# Mutating an antibody Fv against an Arf-GAP domain-containing protein

Target, a eukaryotic Arf-GAP domain-containing protein: MDPLKQQLFELQKREDNKLCFDCGAHHPQWASVTHGIFFCLECSGVHRSLGVHLTFVRSVTMDKWSEDQVKRMQLGGMVRCHM

Starting Fv, numbered sequentially along each chain: VH: EVQLVESGPGLVQPSQSLSITCTVSGFSLTSYNVHWVRQSPGKGLEWLGVIYRSGESAYNAAFISRLSITKDNSKSQVFFKMNSLQPNDTAVYYCDRMTSPLSPESYWGQGTLVTVSA VL: DVLMTQSPLSLPVSLGDQASISCRSSQTIPEVFLLLGSEWYLQKPGQSPKLLIYKLSNRYYGVPDRFSGSGSGTDFTLKISRVEAEDLGVYYCFQKLRGSNTFGGGTKLEIK

Predicted complex (target, then binder):
């Protein structure tokens, strides 16, 4: 397995990343690199419609990831939820 | 037709627990989140928490130590429980289905008045 | 937590006036989350709140085009181009941001 993909999979196990950021669906497999958040396929479509300058969408499983993009996910995330 | 209906006790004694049931119709709790909001003369509208379609809950930080939101999908019911009520918890309590990125529809219950006696 | 400060608290108008109500957040909200989660509600006496504006600037079903929403950064605004009697009541702003969903304090729109 790609080491960068393994790091993403570990990030997805965090409590604040287990649910789609927008709608609460289980097991989100898409991400905004800009904001360090994970969301479901359907909500990823909404983010794509807003433009890459506001939110840069990647598929966790289907897209290639750079080390910098994975680092952005590690530093991001909206941990302001009290979970 | 989408509806949410709150059913609560009306009157609660200080330091006791409040239980409210939200009965929904016209949609499945497995497909939509349900939020809780209250309204009081002193603080207006306050968002209290949400139960996600997944069954997970999230809470306003000011209430997290005394609030629990659960549901029974097969009965179309959401359960709101708040402990240690005081007179300033007197409010109208609503359950609602708020908009989401994919679902731009908003539905509120009629609300239920809960009075905490002095 | 993000606090929402709404102004004015009371807005007396004559019918036909333009009205403007603003909300200020205690911290800057990234534009994507304003576009996805900023809302305005109207509550008339004896009723539950009704959604007017969602996703910062989109009018809800049945809402007349005299209502408009806008905003950026820490501020967002509801404007009513010509107030009608049916517009009277209390307006609330609402910001959805995971873990910090917050209403403003309300603005009562009333006749002078």
């Amino acid at each position: 397995m790609d080491p960068l993909k393994q790091q993403l999979f570990e990030l997805q196990k965090r409590e604040d990343n287990k649910l789609c950021f927008d709608c609460g669906a289980h097991h989100p497999q898409w991400a905004s690199v800009t904001h360090g958040i994970f969301f479901c396929l359907e909500c990823s479509g909404v983010h794509r419609s807003l433009g890459v300058h506001l939110t840069f969408v990647r598929s966790v499983t289907m897209d290639k990831w750079s080390e910098d993009q994975v680092k952005r996910m590690q530093l991001g995330g909206m941990v302001r939820c009290h979970m | 037709e989408v509806q949410l209906v709150e059913s609560g006790p009306g009157l609660v004694q200080p330091s006791q627990s409040l239980s409210i049931t939200c009965t929904v119709s016209g949609f499945s709790l497995t497909s939509y989140n349900v939020h809780w909001v209250r309204q009081s003369p002193g603080k207006g509208l306050e968002w209290l928490g949400v139960i996600y379609r997944s069954g997970e809950s999230a809470y306003n930080a000011a209430f997290i130590s005394r609030l629990s939101i659960t549901k029974d999908n097969s009965k179309s019911q959401v359960f709101f429980k708040m402990n240690s009520l005081q007179p300033n918890d007197t409010a109208v309590y609503y359950c609602d289905r708020m908009t989401s990125p994919l679902s731009p529809e908003s539905y509120w219950g009629q609300g239920t008045l809960v009075t905490v006696s002095a | 937590d993000v606090l929402m400060t709404q102004s004015p608290l009371s807005l007396p108008v004559s019918l036909g006036d333009q009205a403007s109500i603003s909300c200020r957040s205690s911290q800057t909200i990234p534009e994507v989350f304003l576009l996805l989660g900023s809302e305005w509600y109207l509550q008339k006496p004896g009723q539950s709140p009704k959604l007017l504006i969602y996703k910062l600037s989109n009018r809800y079903y049945g809402v007349p085009d005299r209502f408009s929403g806008s905003g950026s950064g820490t501020d967002f605004t509801l404007k009513i181009s010509r107030v009608e009697a049916e517009d009277l009541g209390v307006y609330y702003c609402f910001q959805k941001l995971r873990g910090s969903n917050t209403f403003g304090g309300g603005t009562k729109l009333e006749i002078k």

All structures and binding outcomes here were predicted by computer, and none was measured.

## Round 1

With the starting design as the template, heavy Y52L, heavy S54Y and light F33S sharply lowered predicted affinity. Heavy Y52 had rested against target L19 and G24, heavy S54 had hydrogen-bonded to target H26, and light F33 had met target F21, H35 and I37. The variant could not be placed reliably, but losing aromatic surface on both chains was a plausible cause.

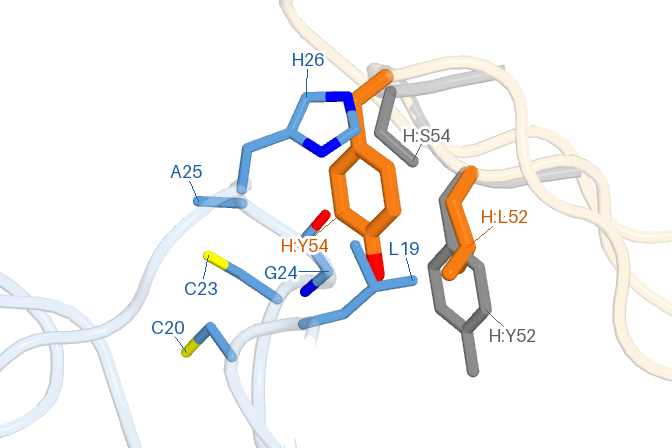
Heavy S54Y and Y52L, overlaid on the template's pose near target L19, G24 and H26, with old side chains gray, new ones orange and target residues blue. Each close-up shows one of several predicted models, with close polar atoms joined by dashes; only those that persist from model to model count as bonds in the text.

## Round 2

When heavy E56Q, light V32I and light R98Q were introduced, the predicted complex was far weaker. Heavy E56 had touched target L19, light V32 had met target H35 and T55, and light R98 had bonded to the target L19 backbone. No dependable pose emerged to explain why such modest changes cost so much.

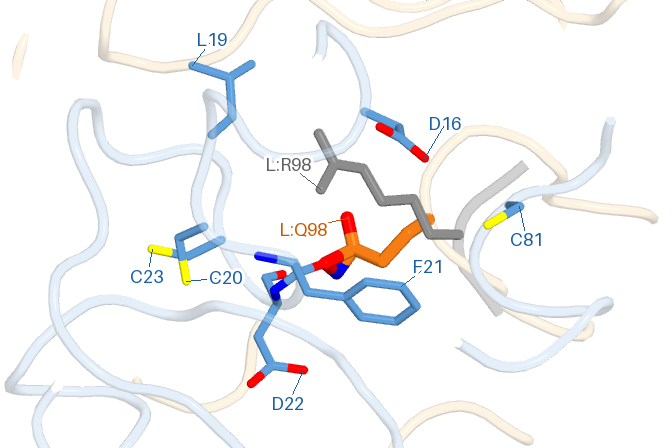
Light R98Q near target L19 and F21.

## Round 3

Swapping in heavy L102E, light V32Y and light R98I gave a much weaker predicted binder, with no trustworthy pose. Heavy L102 had lain against target E42, C43 and V46, so glutamate there may have been repelled by E42.

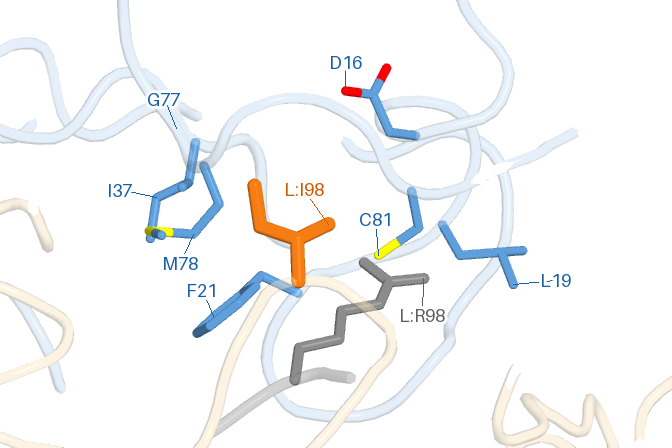
Light R98I near target L19, F21 and M78.

## Round 4

The complex bearing heavy L102K, light L36T and light R98W was predicted to be looser than the template's. Heavy K102 only grazed target E42 despite its opposite charge, and the shorter light T36 lost leucine's close fit with target H47 and L50. Light W98 met target F21 and M78 but gave up the backbone bond. Reduced packing at the leucine sites probably contributed.

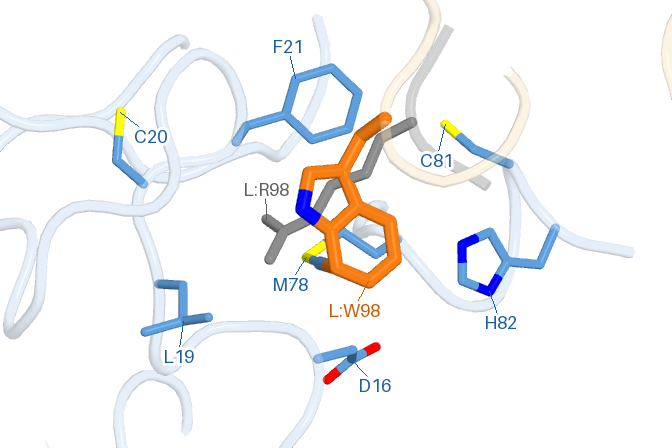
Light R98W beside target F21 and M78.

## Round 5

Relative to the template, heavy N33V, heavy P101A and light L35Y lowered predicted affinity. Heavy V33 could not reproduce asparagine's hydrogen bond to the target C23 backbone, and heavy A101 kept target V46 but lost D22 and C43. Light Y35 settled against target L50, apparently without compensating.

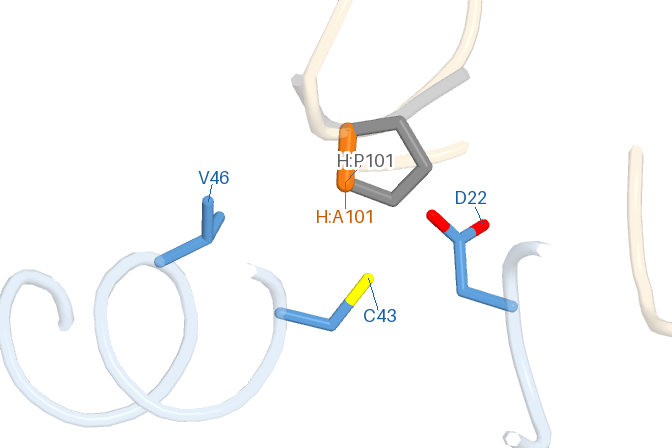
Heavy P101A with target D22, C43 and V46.

## Round 6

With heavy Y52T, heavy E56L and light K55D introduced, the modelled complex was far weaker and its arrangement uncertain. Both heavy residues had touched target L19, whereas light K55 had only brushed target V46. As in round 1, removing the heavy Y52 ring was a suspect.

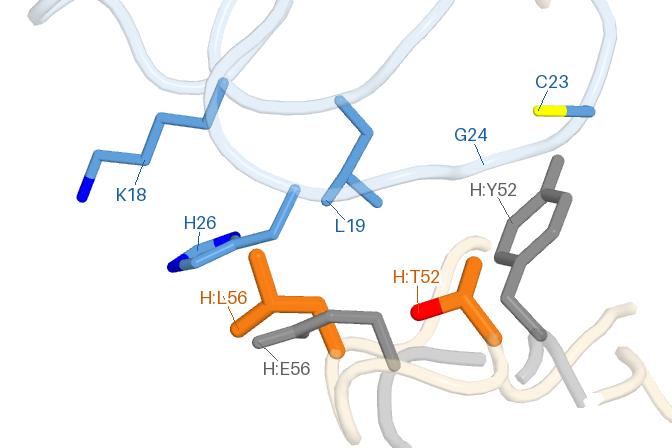
Heavy Y52T and E56L near target L19, G24 and H26.

## Round 7

Substituting heavy Y52I, light E31M and light L36R left a much poorer predicted binder that could not be positioned reliably. Light E31 had met target L54. Besides another loss of the heavy Y52 ring, putting a charge where light L36 had contacted target H47 and L50 may have hurt.

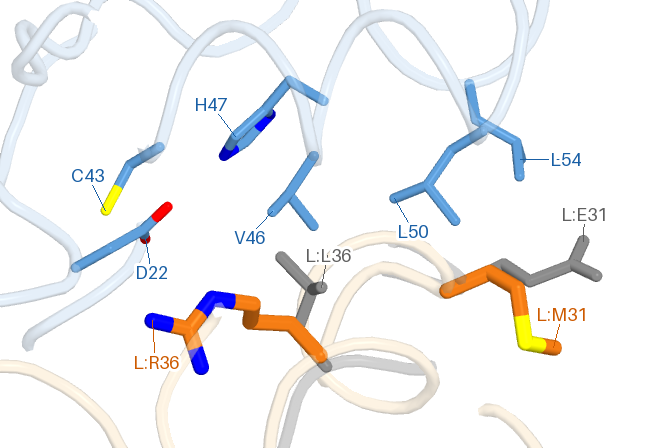
Light L36R and E31M near target H47, L50 and L54.

## Round 8

The complex carrying heavy N33F, heavy R53K, heavy L102I and light F33Y was predicted to be about as tight as the template's, which stayed in place. Light Y33 kept target F21 and I37 and added hydrogen bonds to D22 and H47, as its hydroxyl allowed. However, heavy F33 traded its bond to target C23 for packing, heavy I102 retained only target E42, and heavy K53 remained marginal. Gains and losses may have cancelled.

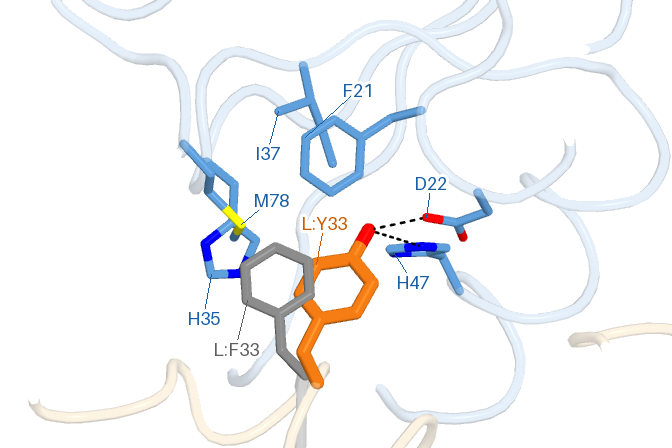
Light F33Y among target F21, D22, I37 and H47.

## Round 9

Against the template, heavy S31D, heavy A58D and light K96N left predicted affinity about level, and were not kept. None of these positions held a steady target contact before or after, which probably explained the tolerance.

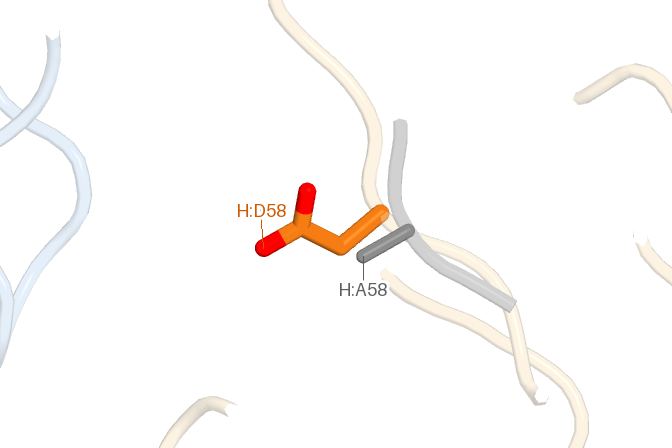
Heavy A58D, with no target residue close enough to draw.

## Round 10

When heavy R53L, heavy S54H and light L36T were introduced, the predicted complex was far weaker. Heavy R53 had only skimmed target C23 and A25, so losing the heavy S54 bond to target H26 or shortening light L36 seemed likelier causes. Without a reliable pose, this stayed unresolved.

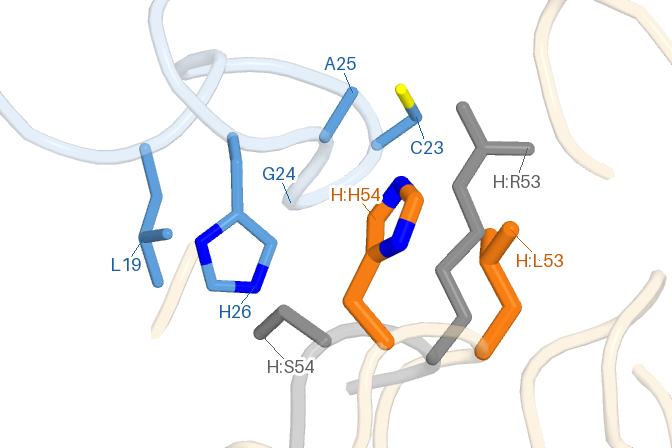
Heavy S54H and R53L near target C23, A25 and H26.

## Round 11

Swapping in heavy E56D, heavy A58R, heavy S100Y and light G99I gave a stronger predicted binder, which became the template. Heavy R58 formed a salt bridge with target E15 and lay against L19, neither of which alanine or aspartate had reached. The shorter heavy D56 hydrogen-bonded to target H26, although heavy S54 lost its backbone bond there. Heavy Y100 gained target C23, while light I99 made no lasting contact. The new heavy contacts plausibly shared the credit.

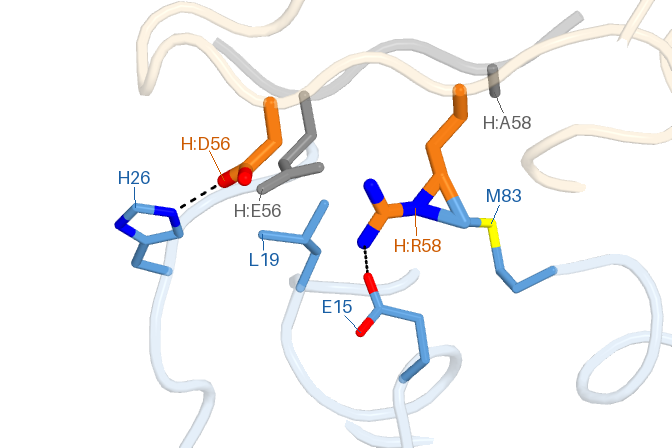
Heavy E56D and A58R with target E15, L19 and H26.

## Round 12

The complex bearing heavy N33R, heavy Y52K, heavy S54G and light L35F was predicted to be much looser than the new template's, with no credible pose. Long, charged side chains replaced heavy N33 and Y52, which had fitted against target C23 and G24, and may have suited that uncharged loop segment poorly.

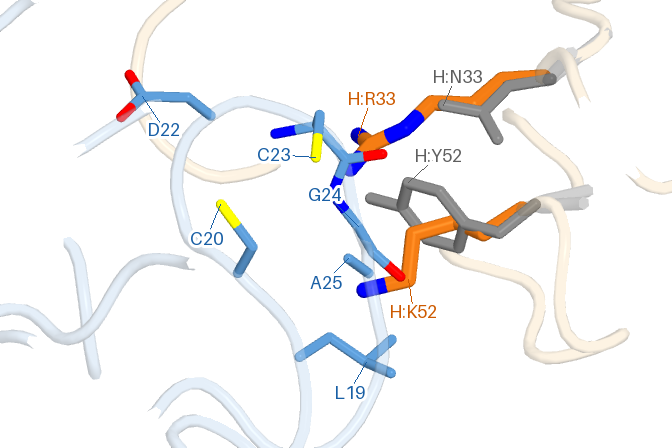
Heavy Y52K and N33R, overlaid on the template's pose near target L19, C23 and G24.

## Round 13

Compared with the template, heavy N33Y, heavy S54Y and light P30S reduced predicted affinity. Heavy Y33 exchanged its bond to target C23 for packing, heavy Y54 spread over target A25 and H26, and light S30 bonded to target H35 and C81. Elsewhere, heavy P101 lost target D22 and heavy L102 lost C43, which may have outweighed the additions.

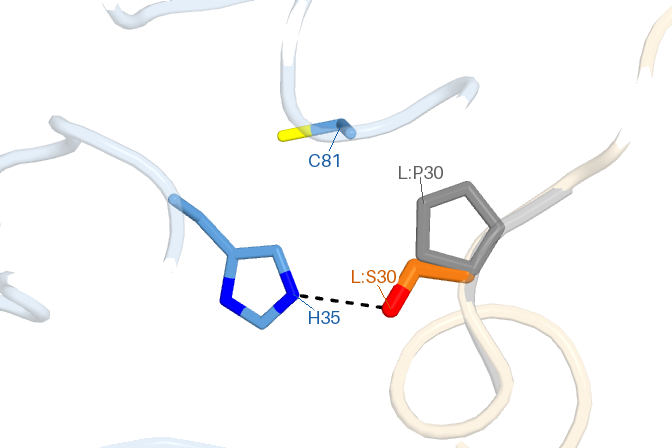
Light P30S with target H35 and C81.

## Round 14

With heavy P101V, light L35I and light R98G introduced, the modelled complex was tighter, and this variant became the template. Heavy V101 added target C43 to D22 and V46, suggesting that a branched hydrophobic side chain filled the site well. Light I35 stayed peripheral. Light G98 gave up arginine's bond to the target backbone, by then at D16, so that bond was dispensable here.

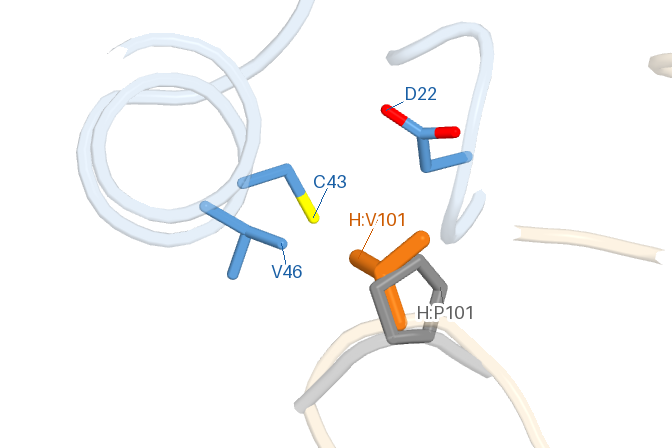
Heavy P101V against target D22, C43 and V46.

## Round 15

Substituting heavy S54Q, heavy S57P and heavy P104Y produced a stronger predicted binder, adopted as the template. Heavy S54 had bonded to the target H26 side chain, and the longer glutamine engaged its backbone too. Heavy P57 and Y104 made no steady target contact, so Q54 was the most direct explanation, though they could have altered loop shape.

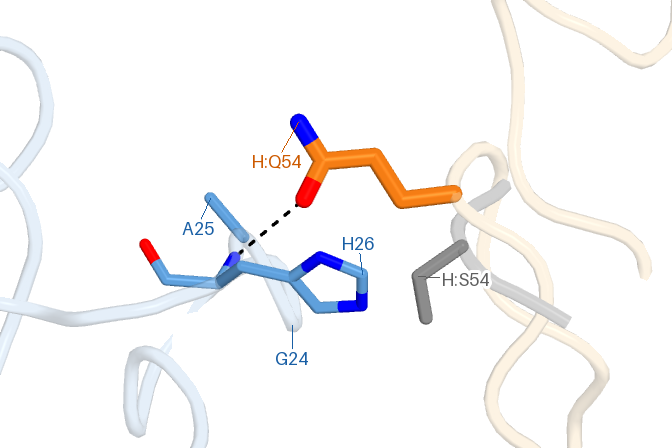
Heavy S54Q beside target G24, A25 and H26.

## Round 16

The complex carrying heavy Q54A, heavy V101M and light F33E was predicted to be far looser than the template's. Heavy A54 lost the hydrogen bonds to target H26, while heavy M101 kept valine's partners. Light E33 abandoned target F21, H35, I37 and V79 and sat near the like charge of D22, probably adding repulsion to lost packing.

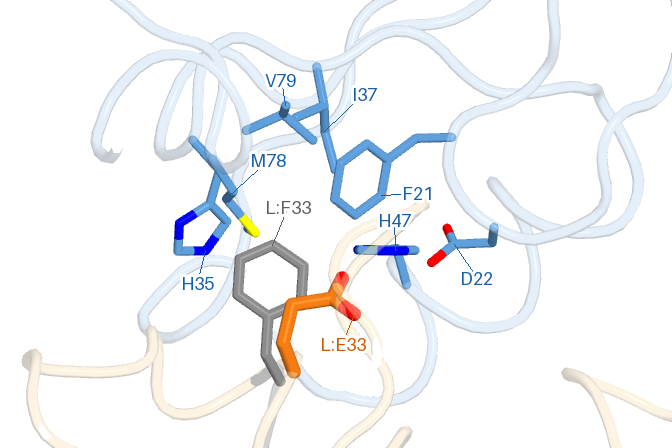
Light F33E near target F21, D22, H35 and I37.

## Round 17

Relative to the template, heavy R53I, heavy Q54H, heavy Y100D and light I35N greatly lowered predicted affinity. Heavy I53 lost the bond arginine had by then formed to the target C23 backbone, and heavy H54 touched target H26 without bonding. Heavy D100 scarcely reached target C23, and light N35 remained marginal. The heavy chain's grip on this loop had apparently loosened.

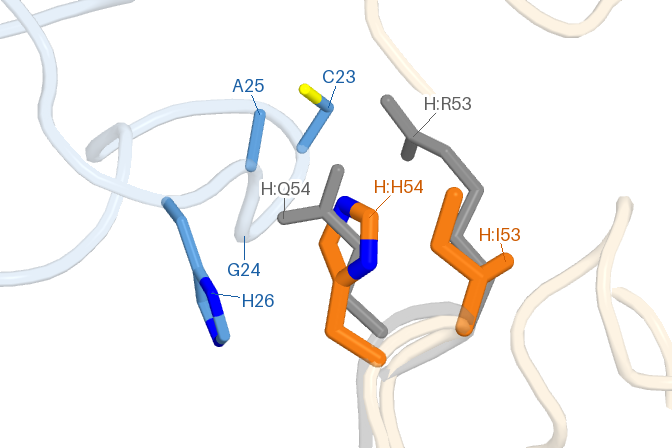
Heavy Q54H and R53I near target C23 and H26.

## What the target wants from a binder

The best design came from round 15, combined the mutations of rounds 11, 14 and 15, and was predicted to bind far better than the start.

Its sequence: VH: EVQLVESGPGLVQPSQSLSITCTVSGFSLTSYNVHWVRQSPGKGLEWLGVIYRQGDPRYNAAFISRLSITKDNSKSQVFFKMNSLQPNDTAVYYCDRMTYVLSYESYWGQGTLVTVSA VL: DVLMTQSPLSLPVSLGDQASISCRSSQTIPEVFLILGSEWYLQKPGQSPKLLIYKLSNRYYGVPDRFSGSGSGTDFTLKISRVEAEDLGVYYCFQKLGISNTFGGGTKLEIK

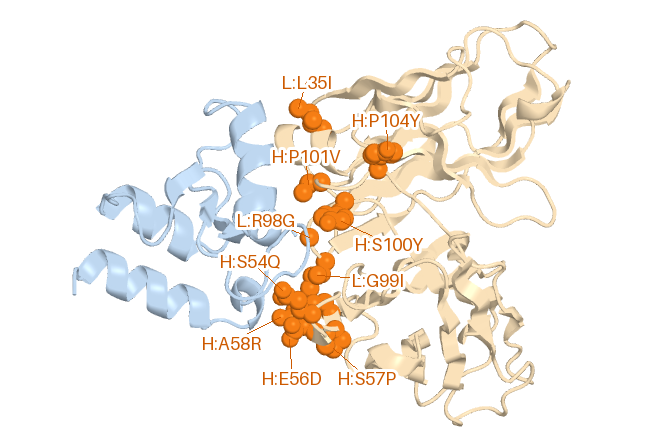
The whole final complex, with the target pale blue, the binder pale orange and side chains changed from the start as orange spheres.

Because mutations came in groups, every single-position preference was an inference. Along the target loop from L19 to H26, the predictions favored aromatic rings at heavy Y52 and Y100, hydrogen-bond donors at heavy N33 and R53 for the C23 backbone, and heavy Q54 and D56 as polar partners for H26. Heavy R58 supplied a long, positive side chain for target E15.

Against target C43, V46, H47 and L50, they favored medium-sized hydrophobic residues: heavy V101, heavy L102 and light L36. The patch around target F21 and I37 suited an aromatic at light 33, with light V32 alongside at target H35 and T55. Light 98 needed no side chain in the best design.

The predictions argued against replacing heavy Y52, shortening light L36, removing the hydrogen bonds at heavy 54, or placing charges at heavy 102 and light 36. They also disfavored an acid at light 33, next to target D22.